User: The target is large ribosomal subunit protein bL27.

Target sequence: MSKTKQGGKTRQQSPRPGKRLGLKHFGGAQVTTGMILMRQRGTKIRPGTGVGLGRDHTMFALKSGTVTFKQKHSRQYITVN

Starting minibinder: GPPDEISPELREMLDDMGPEFVRRVRAVWEAEGTPKSFRRVLREILEAALPAWRAILRERRARQ

In silico complex, binder last:
């Protein structure tokens, strides 16, 4: 009956599907105005609707809403709807 | 003057962000259809993003 207090140390490692859903800024995340959505060194992800871009490639939410990634013409955009 | 005008710090932030940032704020303002003026919306967005901008500025100055 003694389950260890370190449940993660038992043989209950089935990390495949559940771990992939703990993402911080993938599609579906809720954000508020002013939150940093991502920082990148280049411009691989472009700002879409509801997203502002600073000079350091930092992208900010310009409104509250849900983060969505969209692809258009071989370019990926991050939006807040 | 009015207390909610763009403060000197927000003006520095606005200058640092550049004209694309302003264009994107205007697009949000137009799409929202809000009765707020553009200036009010811009100020609110700048104020909301100010802590993040300050952190970025500190990083930038430490590198230079």
């Amino acid at each position: 009956m003694s389950k260890t207090k370190q449940g993660g140390k038992t043989r209950q490692q089935s990390p495949r599907p559940g771990k992939r859903l703990g993402l911080k800024h993938f599609g579906g995340a809720q954000v508020t105005t002013g939150m940093i959505l991502m920082r990148q060194r280049g411009t691989k992800i472009r700002p879409g609707t509801g997203v502002g871009l600073g000079r350091d490639h930092t992208m900010f939410a310009l409104k509250s809403g849900t983060v969505t990634f969209k692809q258009k013409h071989s370019r990926q955009y991050i939006t807040v709807n | 003057g009015p207390p909610d005008e763009i403060s000197p710090e927000l003006r520095e932030m606005l200058d640092d962000m550049g004209p694309e940032f302003v264009r994107r704020v205007r697009a949000v303002w137009e799409a929202e259809g809000t009765p707020k003026s553009f200036r009010r919306v811009l100020r609110e967005i700048l104020e909301a993003a100010l802590p993040a901008w300050r952190a970025i500025l500190r990083e930038r100055r430490a590198r230079q």

Advisor: Every structure and binding outcome here comes from computation rather than experiment.

User: The binder's A52, in helix 3, rests against target I36 and F60. What does A52I do?

Advisor: Computed binding goes down sharply, and the binder has no reliable placement. Alanine probably fits a space too tight for a branched side chain.

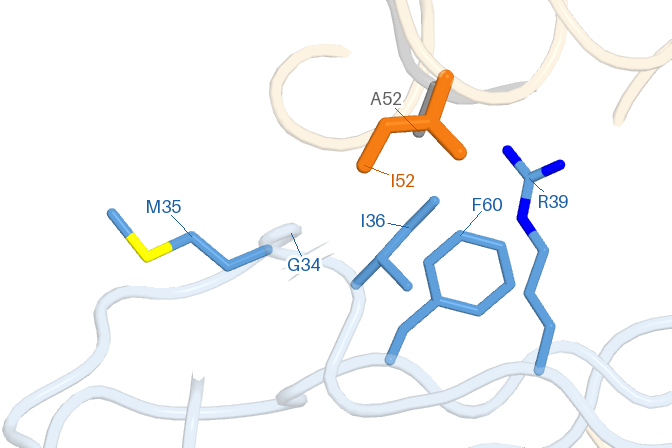
A52I is shown with the old side chain in gray, the new in orange, and target G34, M35, I36, R39 and F60 in blue. These views use one predicted model apiece and draw its polar contacts as dashes; the text follows the consensus of the predictions, so the two can differ.

User: What about E20D in helix 2, where the glutamate has no lasting target contact?

Advisor: It is predicted to be tolerated, with essentially no change, so the starting design stays. The aspartate keeps the charge and only grazes target L53, apparently adding little.

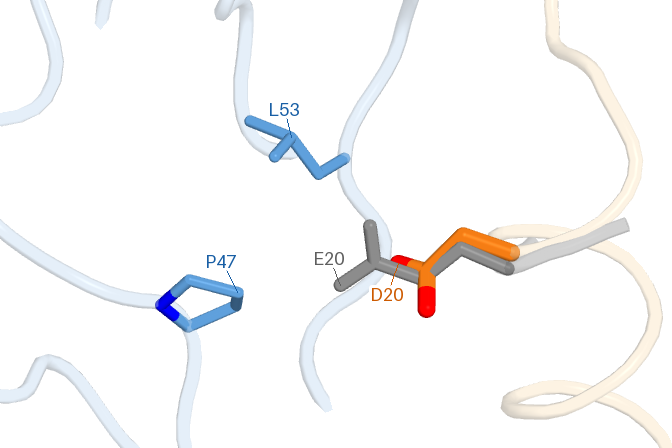
E20D is shown with target P47 and L53.

User: Binder I6 is in a loop without a stable target contact, while E32 in helix 2 forms a salt bridge with target K63. How does I6L+E32R fare?

Advisor: The modelled interaction gets stronger, making this the best design so far. L6 still doesn't engage the target, R32 hydrogen-bonds to the backbone of target L62, and binder I45 loses touch with that leucine. The new bond may outweigh the lost salt bridge, but neither mutation is tested alone.

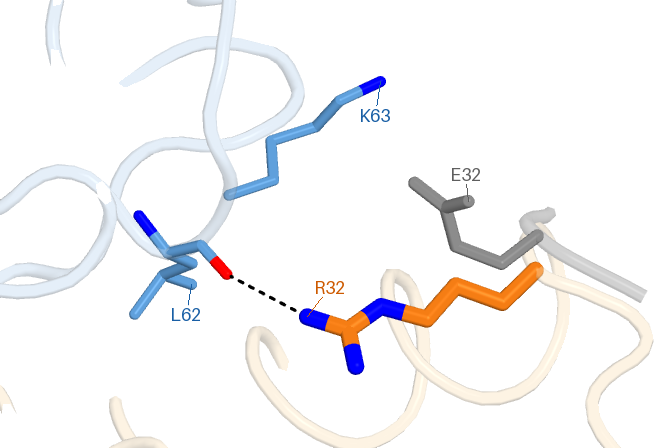
E32R is shown with target L62 and K63.

User: In helix 3, binder A48 lies against target T33. What happens with A48L?

Advisor: It is predicted to diminish binding greatly and is dropped. The leucine still meets T33, so the contacts don't explain the loss, though its bulk might keep the helix from settling closely.

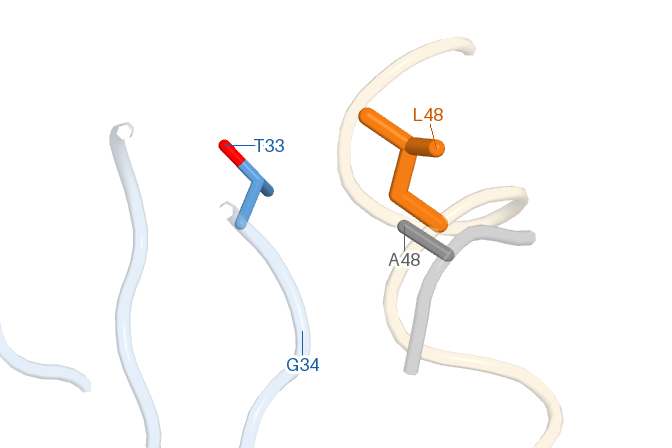
A48L is shown with target T33 and G34.

User: Binder V28, in helix 2, touches target L62. What does V28I do?

Advisor: The modelled interaction gets much weaker, with no dependable bound arrangement. Isoleucine is only one carbon larger, which suggests a closely constrained fit beside L62.

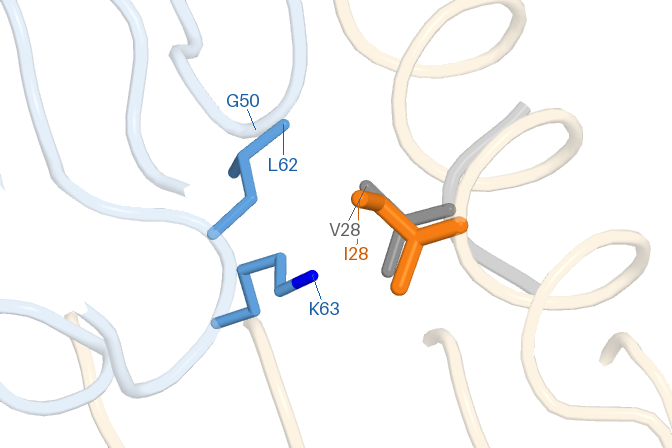
V28I is shown with target G50, L62 and K63.

User: Neither P19 in helix 2 nor L57 in helix 3 consistently touches the target. What about P19E+L57R?

Advisor: The pair is predicted to boost binding and joins I6L+E32R in the best design so far. Neither new residue makes a lasting target contact. Charged side chains may suit these sites or alter the overall electrostatics, but their separate effects are unknown.

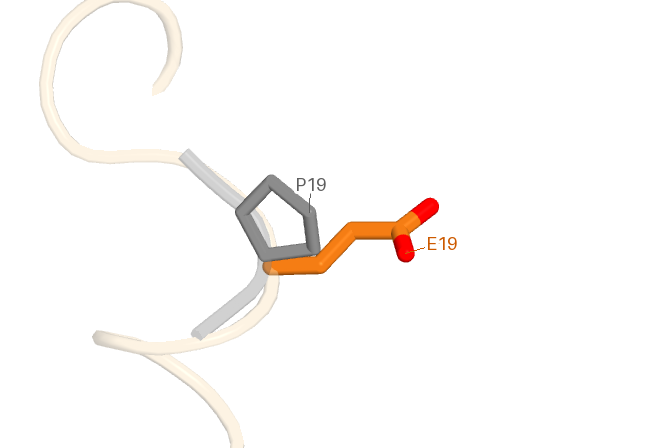
P19E is shown with no target residue near enough to draw.

User: Binder E59, in helix 3, forms a salt bridge with target R39. How does E59F fare?

Advisor: Computed binding falls steeply, so E59 stays. The phenylalanine finds no stable partner, and losing the charge pair with R39 is the likely cost.

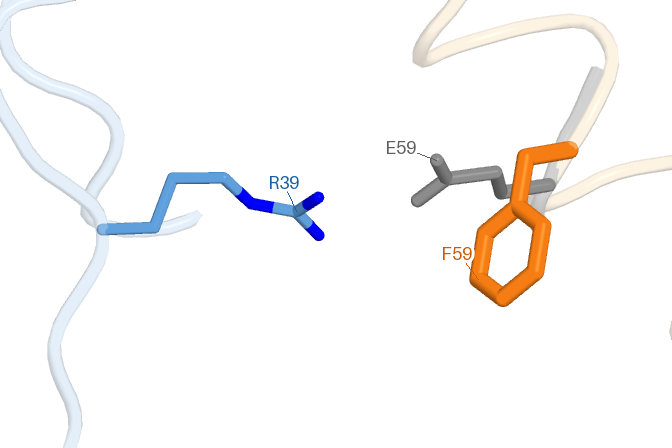
E59F is shown with target R39.

User: In helix 2, binder F21 now sits against target G52 and L62. What happens with F21L?

Advisor: It is predicted to be very damaging. The leucine touches target F60 instead of those residues. Although still hydrophobic, it probably cannot cover the surface that the broad aromatic ring does.

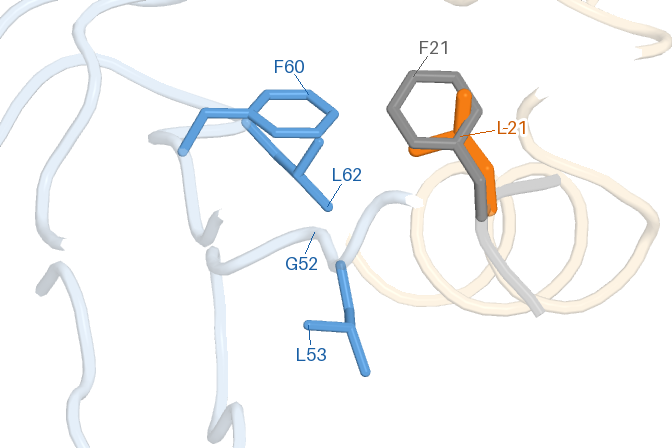
F21L is shown with target G52, L53, F60 and L62.

User: Binder D16, in helix 1, currently makes a salt bridge with target R55. What does D16Y do?

Advisor: Computed binding stays about level, and the mutation isn't kept. The tyrosine leans on target D56 and hydrogen-bonds to it. Meanwhile, binder I56 loses contact with target T58, and binder R60 loses its salt bridge with target D56. The gains and losses may cancel.

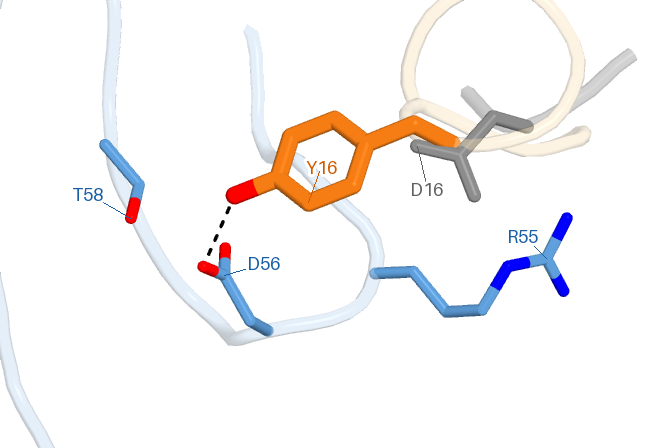
D16Y is shown with target R55, D56 and T58.

User: Binder R24, in helix 2, lies against target P47 and hydrogen-bonds to the backbone of P47 and G48, while binder V28 touches target L62. What about R24F+V28M?

Advisor: Together they are predicted to diminish binding severely, leaving the binder's position uncertain. Phenylalanine cannot supply arginine's hydrogen bonds, and methionine may crowd L62, so either could be responsible.

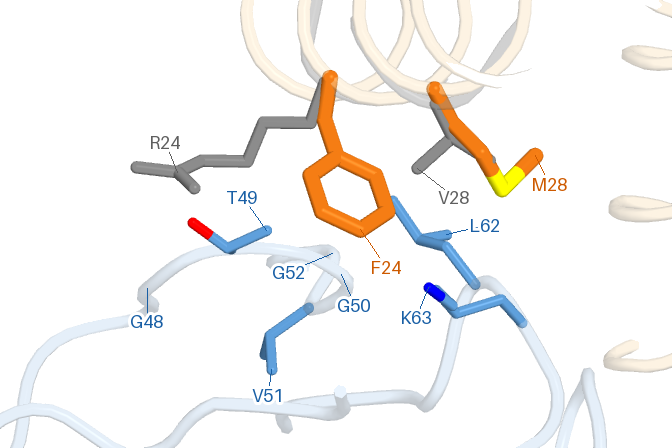
R24F+V28M is laid onto the earlier design's pose, with target G48, G50, V51, L62 and K63.

User: And R24H alone, replacing that same arginine at target P47 and G48?

Advisor: The modelled interaction gets far weaker, and no convincing complex emerges. Histidine can donate hydrogen bonds, but it is shorter and mostly neutral. The target's backbone carbonyls seem to need arginine's reach and perhaps its charge.

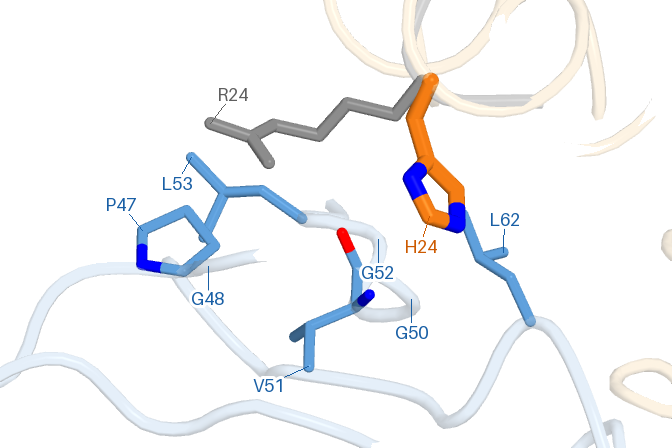
R24H is laid onto the earlier design's pose, with target P47, G48, V51 and neighbors.

User: In helix 3, binder I45 touches target T33, and binder R60 pairs with target D56. How does I45M+R60N fare?

Advisor: Computed binding drops a long way, and the binder cannot be placed with confidence. Asparagine gives up the salt bridge, while flexible methionine may fit less snugly than isoleucine. This design doesn't separate the two effects.

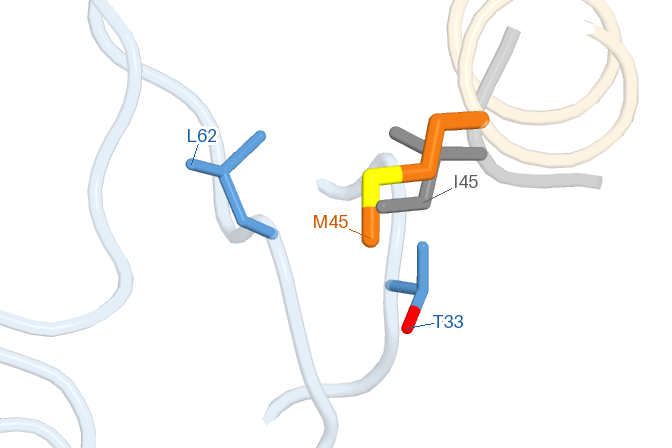
I45M is shown with target T33 and L62.

User: Binder F21 meets target G52 and L62, and binder I56 in helix 3 meets target T58. What does F21Y+I56E do?

Advisor: The combination is predicted to be highly damaging, with no trustworthy bound structure. Both mutations put polar groups where nonpolar side chains made contact, and burying either the hydroxyl or the charge could be costly.

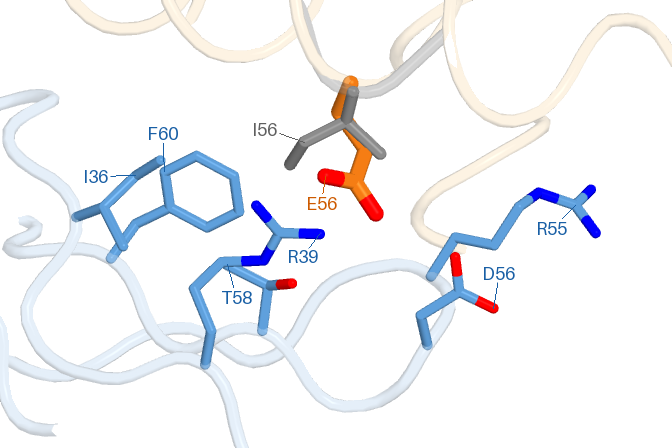
I56E is laid onto the earlier design's pose, with target I36, R39, D56, T58 and F60.

User: Binder L14, in helix 1, has no persistent contact with the target. What happens with L14A?

Advisor: Computed binding goes up, and L14A is carried into the best design so far. The alanine doesn't engage the target either, but binder F21 gains contacts with target L53 and F60. Removing bulk may let the helices settle so that the ring sits more fully on the target.

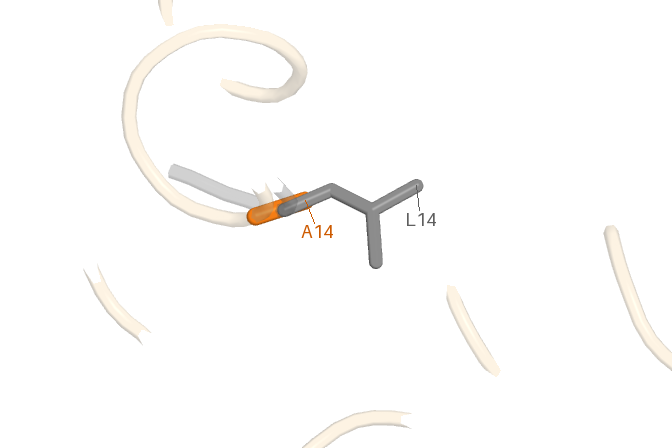
L14A is shown with no target residue close enough to include.

User: Binder D16 now only brushes target R55, and binder E20 rests on target L53. What about D16Q+E20W?

Advisor: The modelled interaction weakens greatly, and no clear docking position remains. Tryptophan may be too large beside L53, or removing both negative charges may matter. Neither mutation can be singled out.

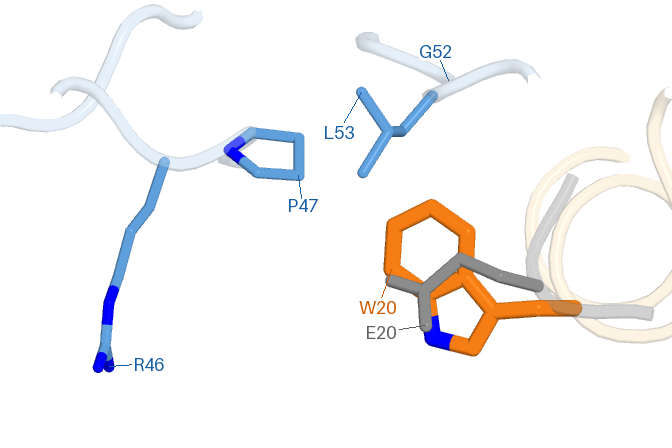
E20W is shown with target R46, P47, G52 and L53.

User: With binder D16 grazing target R55 and binder V28 against target L62, how does D16E+V28Q fare?

Advisor: It is predicted to diminish binding and is set aside. E16 still just skims R55, and Q28 touches target L62 and K63. Binder R32 regains a hydrogen bond to the L62 backbone that had lapsed, but binder F21 loses target F60. That loss, or a polar amide beside leucine, may explain the result, though D16E could contribute.

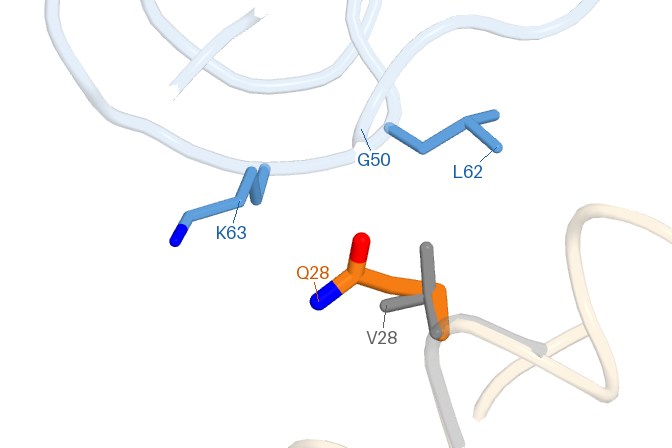
V28Q is shown with target G50, L62 and K63.

User: Binder R60, in helix 3, now makes only glancing contact with target D56. What does R60E do?

Advisor: Computed binding goes down. The glutamate forms a salt bridge with target R55 but sits near the negative D56. Binder E20 and F21 both lose target L53, and F21 also loses target F60. Repulsion and poorer packing probably outweigh the new charge pair.

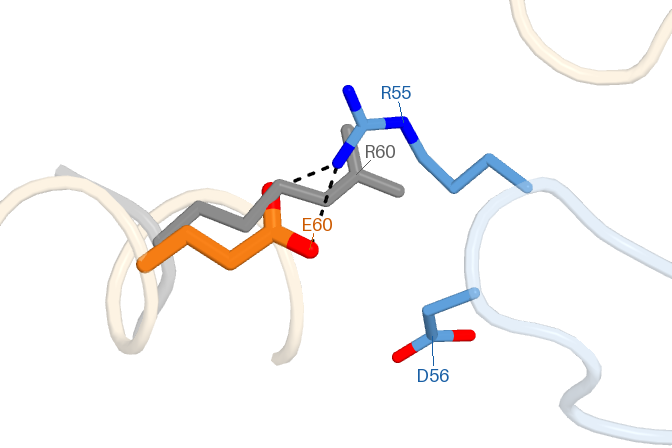
R60E is shown with target R55 and D56.

User: Which design is best overall?

Advisor: The one carrying I6L+L14A+P19E+E32R+L57R. Its predicted binding is far stronger than the starting design's, and its interface is modelled with confidence. None of the mutated residues holds a steady target contact in this final model, so their benefit may be indirect.

Final sequence: GPPDELSPELREMADDMGEEFVRRVRAVWEARGTPKSFRRVLREILEAALPAWRAIRRERRARQ

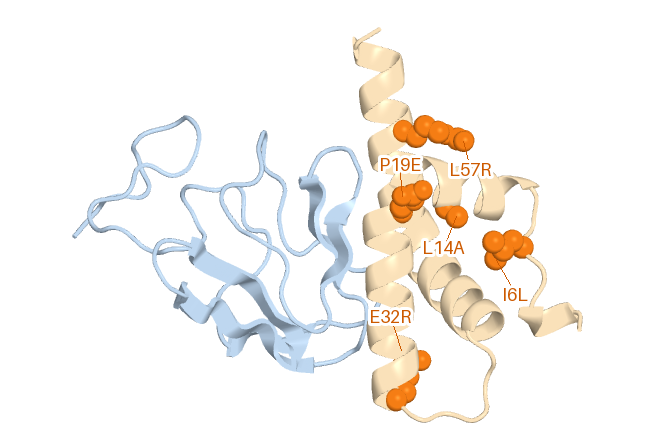
The whole final complex is shown with the target in pale blue, the binder in pale orange, and side chains that differ from the start as orange spheres.

User: What does this target want from a binder?

Advisor: The predictions favor a closely fitted hydrophobic face bordered by polar contacts. On helix 2, that means an aromatic F21 spanning target G52, L53, F60 and L62, with compact V25 and V28 against L62. A long hydrogen-bond donor, R24, reaches the backbone of target P47, G48 and V51, while E20 rests on target L53. Helix 1 adds M17 against target F60.

On helix 3, they favor small side chains where the approach seems tight: A48 at target T33, A49 at target G34 and F60, and A52 at target I36. Nonpolar I45 covers target T33 and L62, I56 meets target R39 and T58, and acidic E59 pairs with R39. Binder M17, V25 and A49 are never varied, and I45 and I56 never alone, so their preferences are less certain.

The predictions argue against enlarging binder positions 28, 48 or 52, removing the ring at 21, shortening the arginine at 24, giving up the acid at 59, or adding one at 60 beside target D56. They favor preserving the contact face and exploring the positions around it.